Client: A tryptophan sits beside an aspartate on an acidic helix of my target, a DUF1499 domain-containing protein from Gemmatimonadota. I have a nanobody designed against that surface.

The target sequence: MVARGFWEALTQNSAQTQENAEDPRLRGRTYVVPFARVWDEIVSMIESHQRWRLIRADEATGLIHAEATARVFRFVDDLRVKVKLDSNALTRVDMWSASRARRGDLGSNARRIARFCRELDRRLGIQS

The starting nanobody: QVQLVESGGGLVQPGGSLRLSCVASGFTVSSYNMNWFRQAPGKEREFVAGVIRYSDNTYYADSVKGRFTVSRDDAKNTVYLQMNSLKPEDTGVYYCKRWDNVKGEALWGQGTQVTVSS

Predicted structure:
Amino acid sequence: MVARGFWEALTQNSAQTQENAEDPRLRGRTYVVPFARVWDEIVSMIESHQRWRLIRADEATGLIHAEATARVFRFVDDLRVKVKLDSNALTRVDMWSASRARRGDLGSNARRIARFCRELDRRLGIQS
Amino acid sequence: QVQLVESGGGLVQPGGSLRLSCVASGFTVSSYNMNWFRQAPGKEREFVAGVIRYSDNTYYADSVKGRFTVSRDDAKNTVYLQMNSLKPEDTGVYYCKRWDNVKGEALWGQGTQVTVSS
């Protein structure tokens, strides 16, 4: 029998954040920065990315959807971002990134989230 | 009723400069994220530069960083793109874009042609 890890690698094609994730790259971000500033920076980051296309950004729900289009025009990955105020009125950012390909992502979605979060920190002037 | 009108394009030699203007009607430019995009023949539109609403925060594509400057003149309700050290690769139609965070919609201008050739 093929090991369970083989089938998971063939089907595991996404990563998402949560605050207490074991993987530190997947913990998302919580900012002492107003919602509108964080929202505007995220939209700007997506629009300025050469291979991403903003599909939808709904400020009222805090939900954003973008596509990352590879040079091969059939390969599209999804990025979804949620921006909200948490119970302490801080701005929480969570993300989900998924490959549309039917095989495993080899960690690429987690790396995309990590790079996105680092760039967001930089745009908001947060030192790391 | 709402409208964006780009102007200032033209033919220029490599190394030259152009200043594009985007005049807005029917809304206040400082209330929206305003962006410049460009499109070469046979290619998709690509981001060039932007300025974030209610701020002086600007962002640039890597390919134009250091050569182009975006700015906003609230009194004239106009967004500018100063393009210096122009290269043939900068050739295309340049579009002004308004992003409406409340509606989640983009408004595009008609575009202005920039041609950089010897």
């Amino acid at each position: 029998m093929v090991a369970r890890g083989f089938w998971e690698a063939l089907t595991q094609n996404s990563a998402q954040t949560q605050e207490n994730a074991e993987d530190p790259r997947l913990r998302g971000r919580t900012y002492v920065v107003p919602f509108a500033r964080v929202w505007d920076e995220i939209v700007s980051m997506i629009e300025s990315h050469q291979r991403w296309r903003l599909i939808r950004a709904d400020e009222a729900t805090g939900l954003i959807h973008a596509e990352a289009t590879a040079r091969v025009f059939r390969f599209v990955d999804d990025l979804r971002v949620k921006v909200k105020l948490d119970s302490n009125a801080l701005t929480r950012v969570d993300m989900w990134s998924a490959s549309r390909a039917r095989r495993g992502d080899l960690g690429s979605n987690a790396r995309r989230i990590a790079r996105f979060c680092r760039e967001l920190d930089r745009r908001l002037g947060i030192q790391s | 009723q709402v409208q964006l009108v780009e102007s200032g394009g033209g033919l220029v030699q490599p190394g030259g400069s152009l200043r594009l203007s985007c005049v807005a009607s029917g809304f206040t430019v400082s209330s929206y994220n305003m962006n410049w995009f460009r499109q070469a023949p046979g290619k998709e539109r690509e981001f060039v530069a932007g300025v974030i609403r209610y701020s002086d925060n600007t962002y640039y594509a890597d390919s134009v960083k250091g050569r182009f400057t975006v700015s906003r003149d609230d009194a004239k309700n106009t967004v500018y793109l100063q393009m210096n050290s122009l290269k043939p690769e900068d050739t295309g139609v340049y579009y002004c874009k308004r992003w409406d965070n409340v509606k989640g919609e983009a408004l595009w201008g008609q575009g202005t042609q920039v041609t950089v050739s010897s």

Consultant: Those are the target's W39 and D40, with E41 and E47 on the same helix and a strand, L54 to D58, nearby. Every structure and binding effect here comes from computation, with no measurement behind it. Numbering runs sequentially along each chain, not by an antibody scheme. Each variant is compared with the reference, the best design so far.

Client: What does K97E/G104M in CDR3 do?

Consultant: It ranks worse, with no dependable binding pose. The nanobody's K97 forms a salt bridge with target E47, so glutamate likely turns attraction into repulsion. G104 only grazes target A57, but methionine could contribute too.

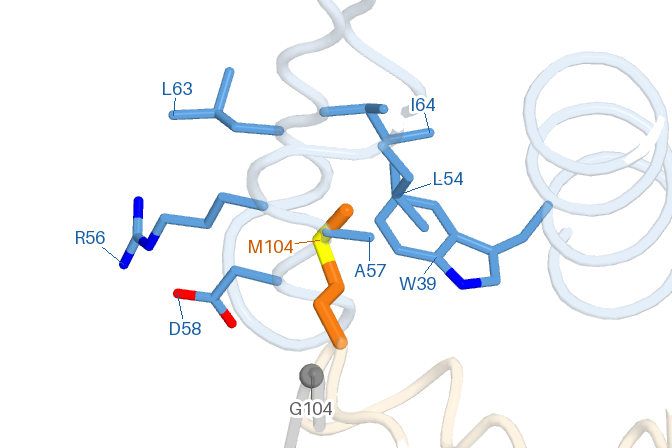
G104M overlaid on the reference pose near target R56, A57 and D58, with the old side chain gray, the new one orange and target residues blue. Each close-up shows one of several predicted models, with close polar atoms joined by dashes; a bond that most other predictions lack is treated as absent in the text.

Client: And N35L/G104E?

Consultant: This variant is expected to be a weaker binder, and its placement is uncertain. N35 in CDR1 hydrogen-bonds to target E47, which a leucine side chain cannot do. Glutamate replacing G104, beside target A57, also brings negative charge to an acidic site.

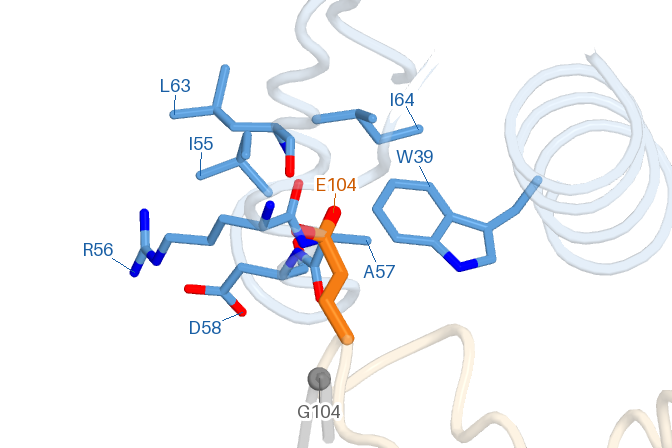
G104E overlaid on the reference pose near target R56, A57 and D58.

Client: What about R53Y/Y59V in CDR2?

Consultant: It ranks worse, without a clear docking position. The nanobody's R53 lies against target D40 and forms salt bridges with D40 and E59. Its Y59 hydrogen-bonds to target E41 and rests on R123. The substitutions remove both the charge of R53 and the reach of Y59.

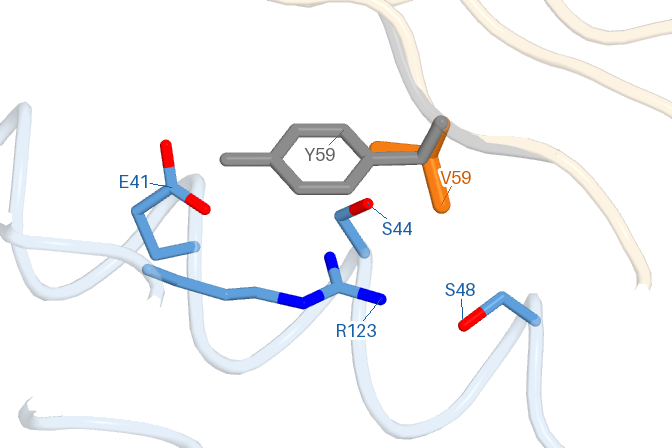
Y59V overlaid on the reference pose near target E41, S44 and R123.

Client: How does W99E/N101I fare?

Consultant: A weaker binder is expected, with no settled pose. In CDR3, W99 covers target V43, L54 and A57, a nonpolar patch that probably suits glutamate poorly. N101 leans on target W39 and hydrogen-bonds to W39 and D40, bonds an isoleucine side chain cannot make.

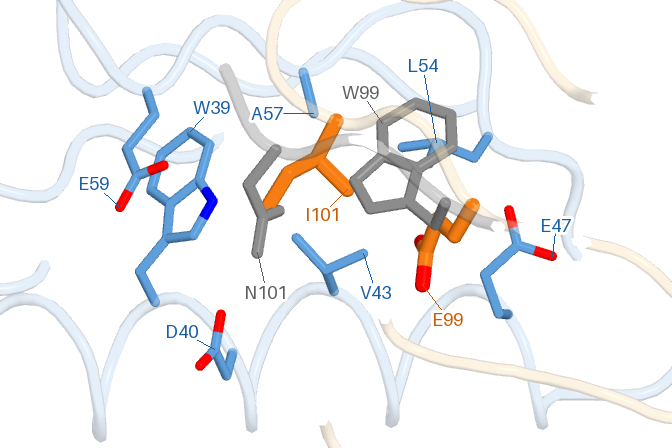
W99E/N101I near target W39, D40, V43 and L54.

Client: Suppose the pair is N101S/G104R?

Consultant: That ranks worse, and the complex is poorly defined. Serine may be too short for N101's bonds to target W39 and D40, while arginine adds bulk where glycine just skims target A57. Every G104 substitution so far has a partner, so the glycine's own importance stays open.

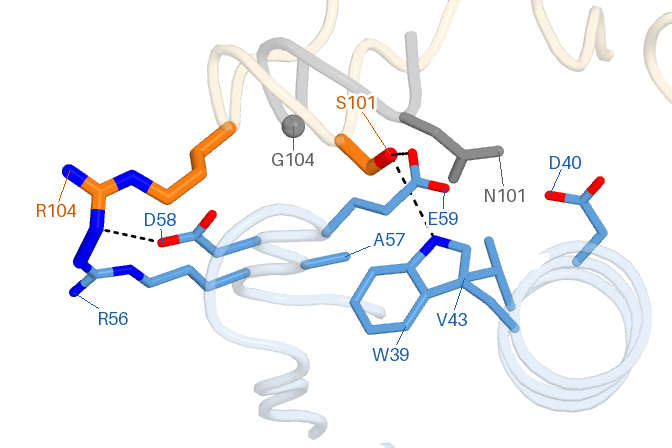
N101S/G104R near target W39, D40, A57 and D58.

Client: Then R53I/G104Y?

Consultant: It is expected to be a weaker binder, with no reliable fit. Isoleucine cannot replace R53's salt bridges to target D40 and E59, and tyrosine might crowd the loop near target A57.

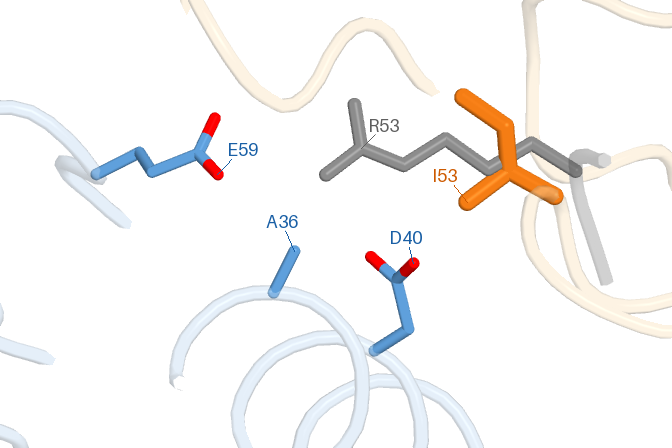
R53I overlaid on the reference pose near target A36, D40 and E59.

Client: What happens with Y59W/W99Q?

Consultant: The variant ranks worse and finds no convincing pose. Tryptophan keeps an aromatic ring near target R123 but lacks the hydroxyl that Y59 can offer E41. Glutamine takes away W99's broad face over target V43, L54 and A57. Either could be costly.

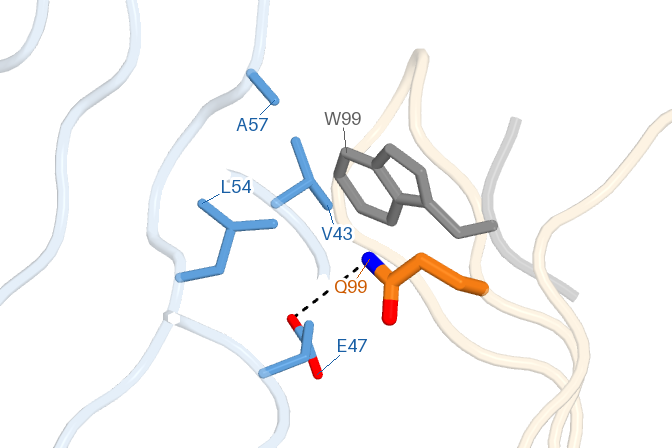
W99Q near target V43, E47, L54 and A57.

Client: And R53A/N57Q?

Consultant: Expect a weaker binder, its orientation unresolved. The nanobody's N57 only brushes target R37 and E41, and glutamine is a mild change. I suspect R53 more, since alanine gives up its pairing with target D40 and E59, though the pair cannot establish that.

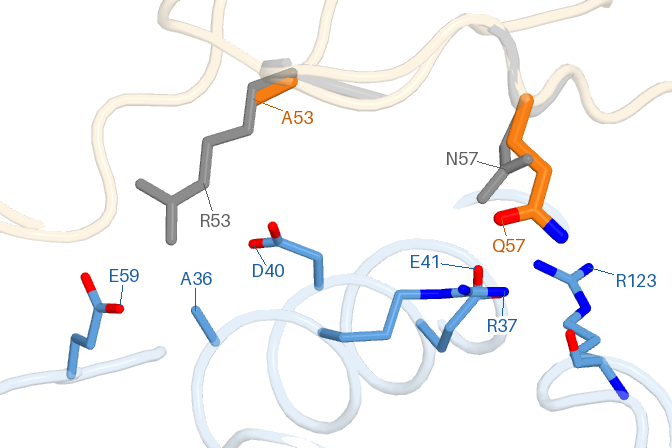
R53A/N57Q overlaid on the reference pose near target R37, D40, E41 and E59.

Client: Where does I52K/Y59M land?

Consultant: It ranks worse, with no trustworthy arrangement. The nanobody's I52 sits against target D40. Lysine might seem attractive there, but may fit less well than a compact branched side chain. Methionine also forfeits Y59's hydrogen bond to target E41.

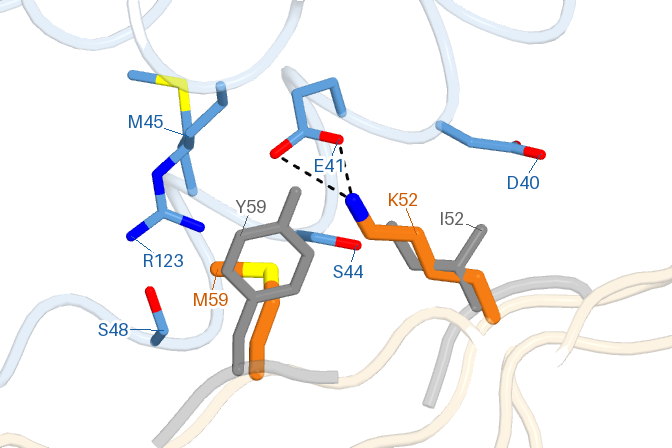
I52K/Y59M near target D40, E41, S44 and R123.

Client: What of N101S/V102S?

Consultant: This one is expected to be a weaker binder, and its pose is unclear. The nanobody's V102 has only glancing contact with target E59, so shortening N101 beside W39 and D40 is the likelier cost, though it is not isolated.

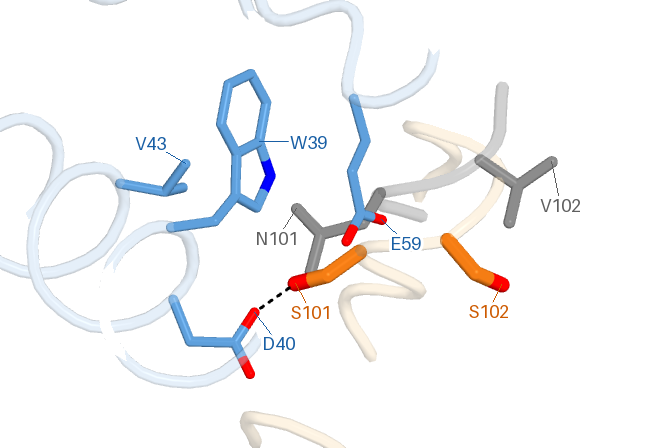
N101S/V102S near target W39, D40 and E59.

Client: And N33S/N101S?

Consultant: It ranks worse, again lacking a firm pose. N33 in CDR1 lightly touches target D40, so both substitutions shorten side chains around that aspartate. N101S recurs with different partners and the same outcome, which casts suspicion on it. The starting design remains the reference.

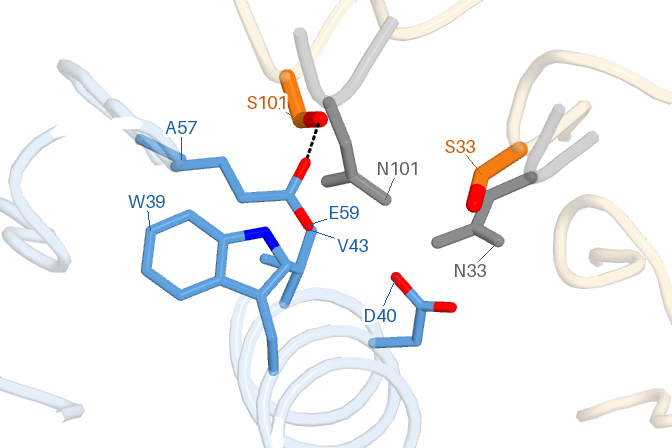
N33S/N101S near target W39, D40 and V43.

Client: What does Y54A/D56G in CDR2 give?

Consultant: It ranks far better and becomes the reference. Neither original residue has a lasting target contact; afterward, alanine just grazes target D40 and glycine stays clear. Elsewhere, the nanobody's N33 gains a hydrogen bond to D40's backbone, its N101 loses the bond to D40, and its F47 leaves target E47. These contacts hardly explain so large a gain. Perhaps the loop settles differently with glycine, or benefits from shedding a negative charge near an acidic helix.

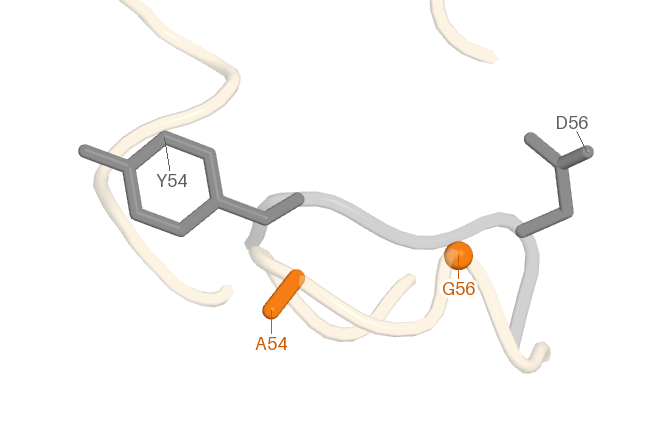
Y54A/D56G, with no target residue close enough to be drawn.

Client: From that reference, what about I52D/K103R?

Consultant: It is expected to be a much weaker binder, with no credible pose. The nanobody's I52 now nestles against target D40, E41 and S44, so aspartate would put negative charge beside two carboxylates. That seems the larger problem, since K103R is conservative and K103 makes no consistent contact.

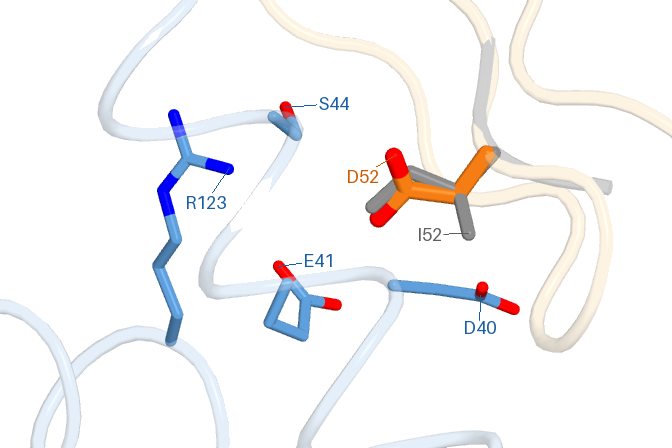
I52D overlaid on the reference pose near target D40, E41 and S44.

Client: And N57I/N101D?

Consultant: That ranks far worse, and its docking is unresolved. In this reference, the nanobody's N57 hydrogen-bonds to target E41, which isoleucine's side chain cannot do. N101 only skims target A57, but aspartate there may be repelled by the acidic surroundings.

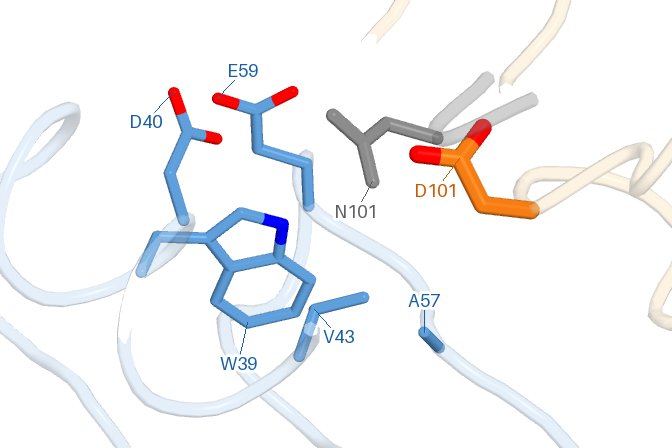
N101D near target W39, D40, A57 and E59.

Client: How about A54I/A106S?

Consultant: It is expected to be a stronger binder, and is carried forward as the reference. Where alanine grazes target D40, isoleucine lightly touches A36 as well. Position 106 in CDR3 has no regular contact either way. The extra nonpolar reach may help, but the contacts explain little.

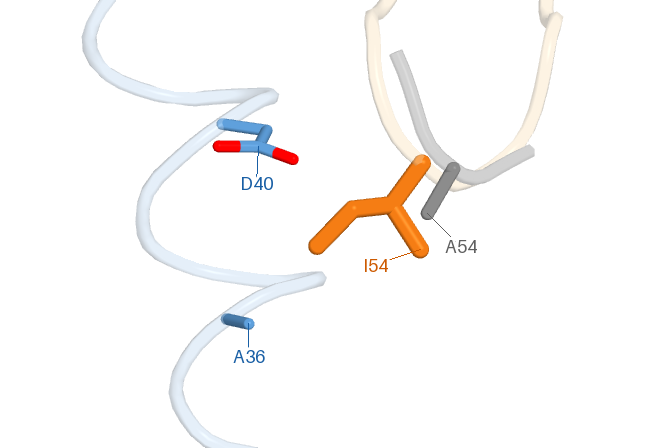
A54I near target A36 and D40.

Client: What does N35R/W99V do?

Consultant: It ranks far worse, with no well-defined complex. Arginine could in principle pair with target E47, but may be too long for the space where N35 makes its hydrogen bond. Valine is nonpolar, yet probably too small to replace W99, which now lies along target L54, I55 and R56.

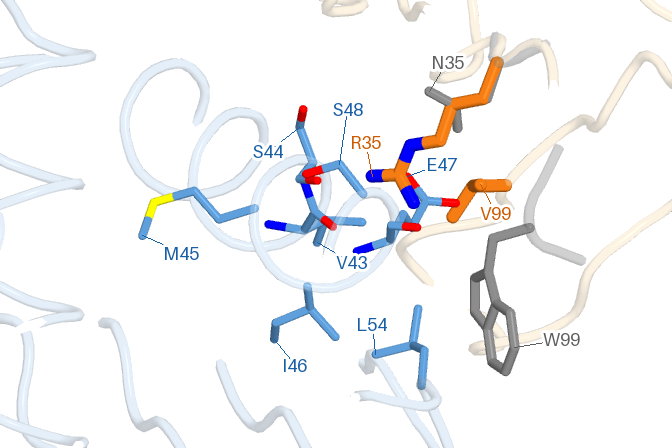
N35R/W99V overlaid on the reference pose near target V43, E47 and L54.

Client: And I54Y/S55G?

Consultant: This variant ranks better and takes over as the reference. Isoleucine only brushes target A36 and D40, whereas tyrosine lies against P34, A36, R37 and D40, and its backbone hydrogen-bonds to D40. Glycine gives up S55's faint contact with target E41. The starting design has this same tyrosine without any steady contact, so I infer that the glycines at 55 and 56 may let the loop present it to the helix.

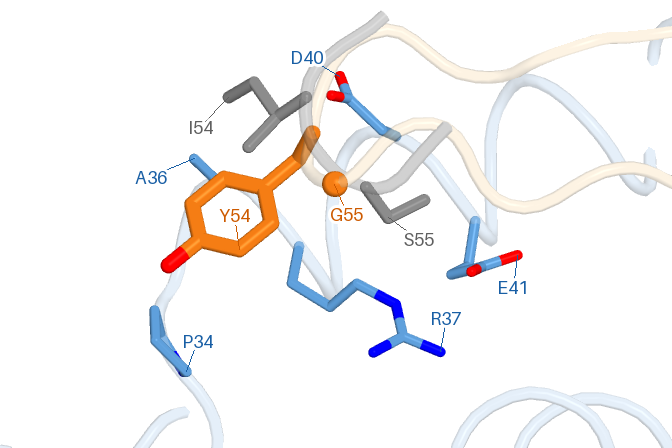
I54Y/S55G near target P34, A36, R37 and D40.

Client: What about Y59L/N101D?

Consultant: A much weaker binder is expected. Y59 hydrogen-bonds to target E41 and presses on E41 and R123; leucine merely skims S44, S48 and R123. N101 hydrogen-bonds to the backbone of target A57, which aspartate only grazes, plausibly because it lacks the amide donor. The nanobody's I52 also shifts from target E41 to S44, and its Y54 loses P34. The two substitutions' shares cannot be separated.

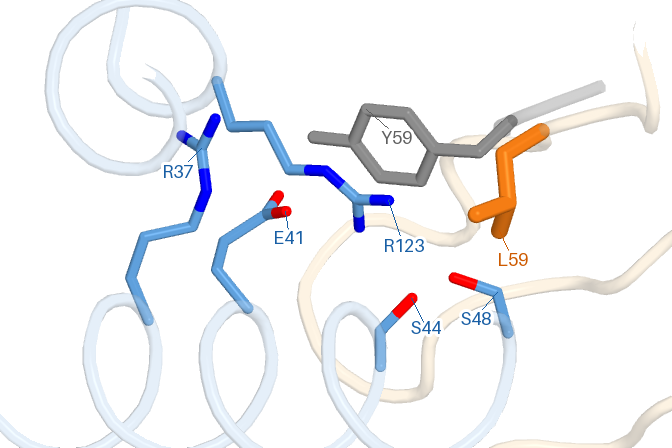
Y59L near target E41, S44, S48 and R123.

Client: Which design comes out best overall?

Consultant: The one carrying S55G/D56G/A106S, with position 54 back at tyrosine. It ranks far better than the start, and its interface is predicted with confidence.

Its sequence: QVQLVESGGGLVQPGGSLRLSCVASGFTVSSYNMNWFRQAPGKEREFVAGVIRYGGNTYYADSVKGRFTVSRDDAKNTVYLQMNSLKPEDTGVYYCKRWDNVKGESLWGQGTQVTVSS

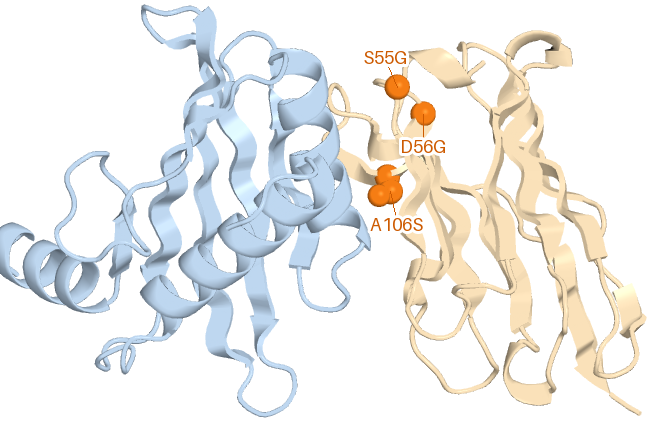
The whole final complex, with the target pale blue, the nanobody pale orange and side chains that differ from the start as orange spheres.

Client: So what does this target want from a binder?

Consultant: The predictions favor hydrogen-bond donors and well-placed positive charges along the acidic helix. Target D40 is the hub: the nanobody's R53 pairs with it and with E59, I52 packs against it, and N33 bonds to its backbone. Target E47 takes a short amide, N35, and a lysine, K97.

They also favor aromatic side chains around those polar contacts: the nanobody's Y54 over target P34, A36 and R37, Y59 at E41 and R123, and W99 along the strand from L54 to R56. Nearby, N101 supplies an amide for the backbone of target A57. Glycines at nanobody positions 55 and 56 appear to help CDR2 fit. In the framework, E44 and R45 reach the target's Q50 and R51 loop and F47 rests on S48, though no variant probes these.

The predictions disfavor variants that put acidic residues at nanobody positions 52, 97, 99 or 101, remove R53's charge, shrink W99 or replace N35 or Y59. Because the substitutions come in pairs, each of those warnings is an inference about its position.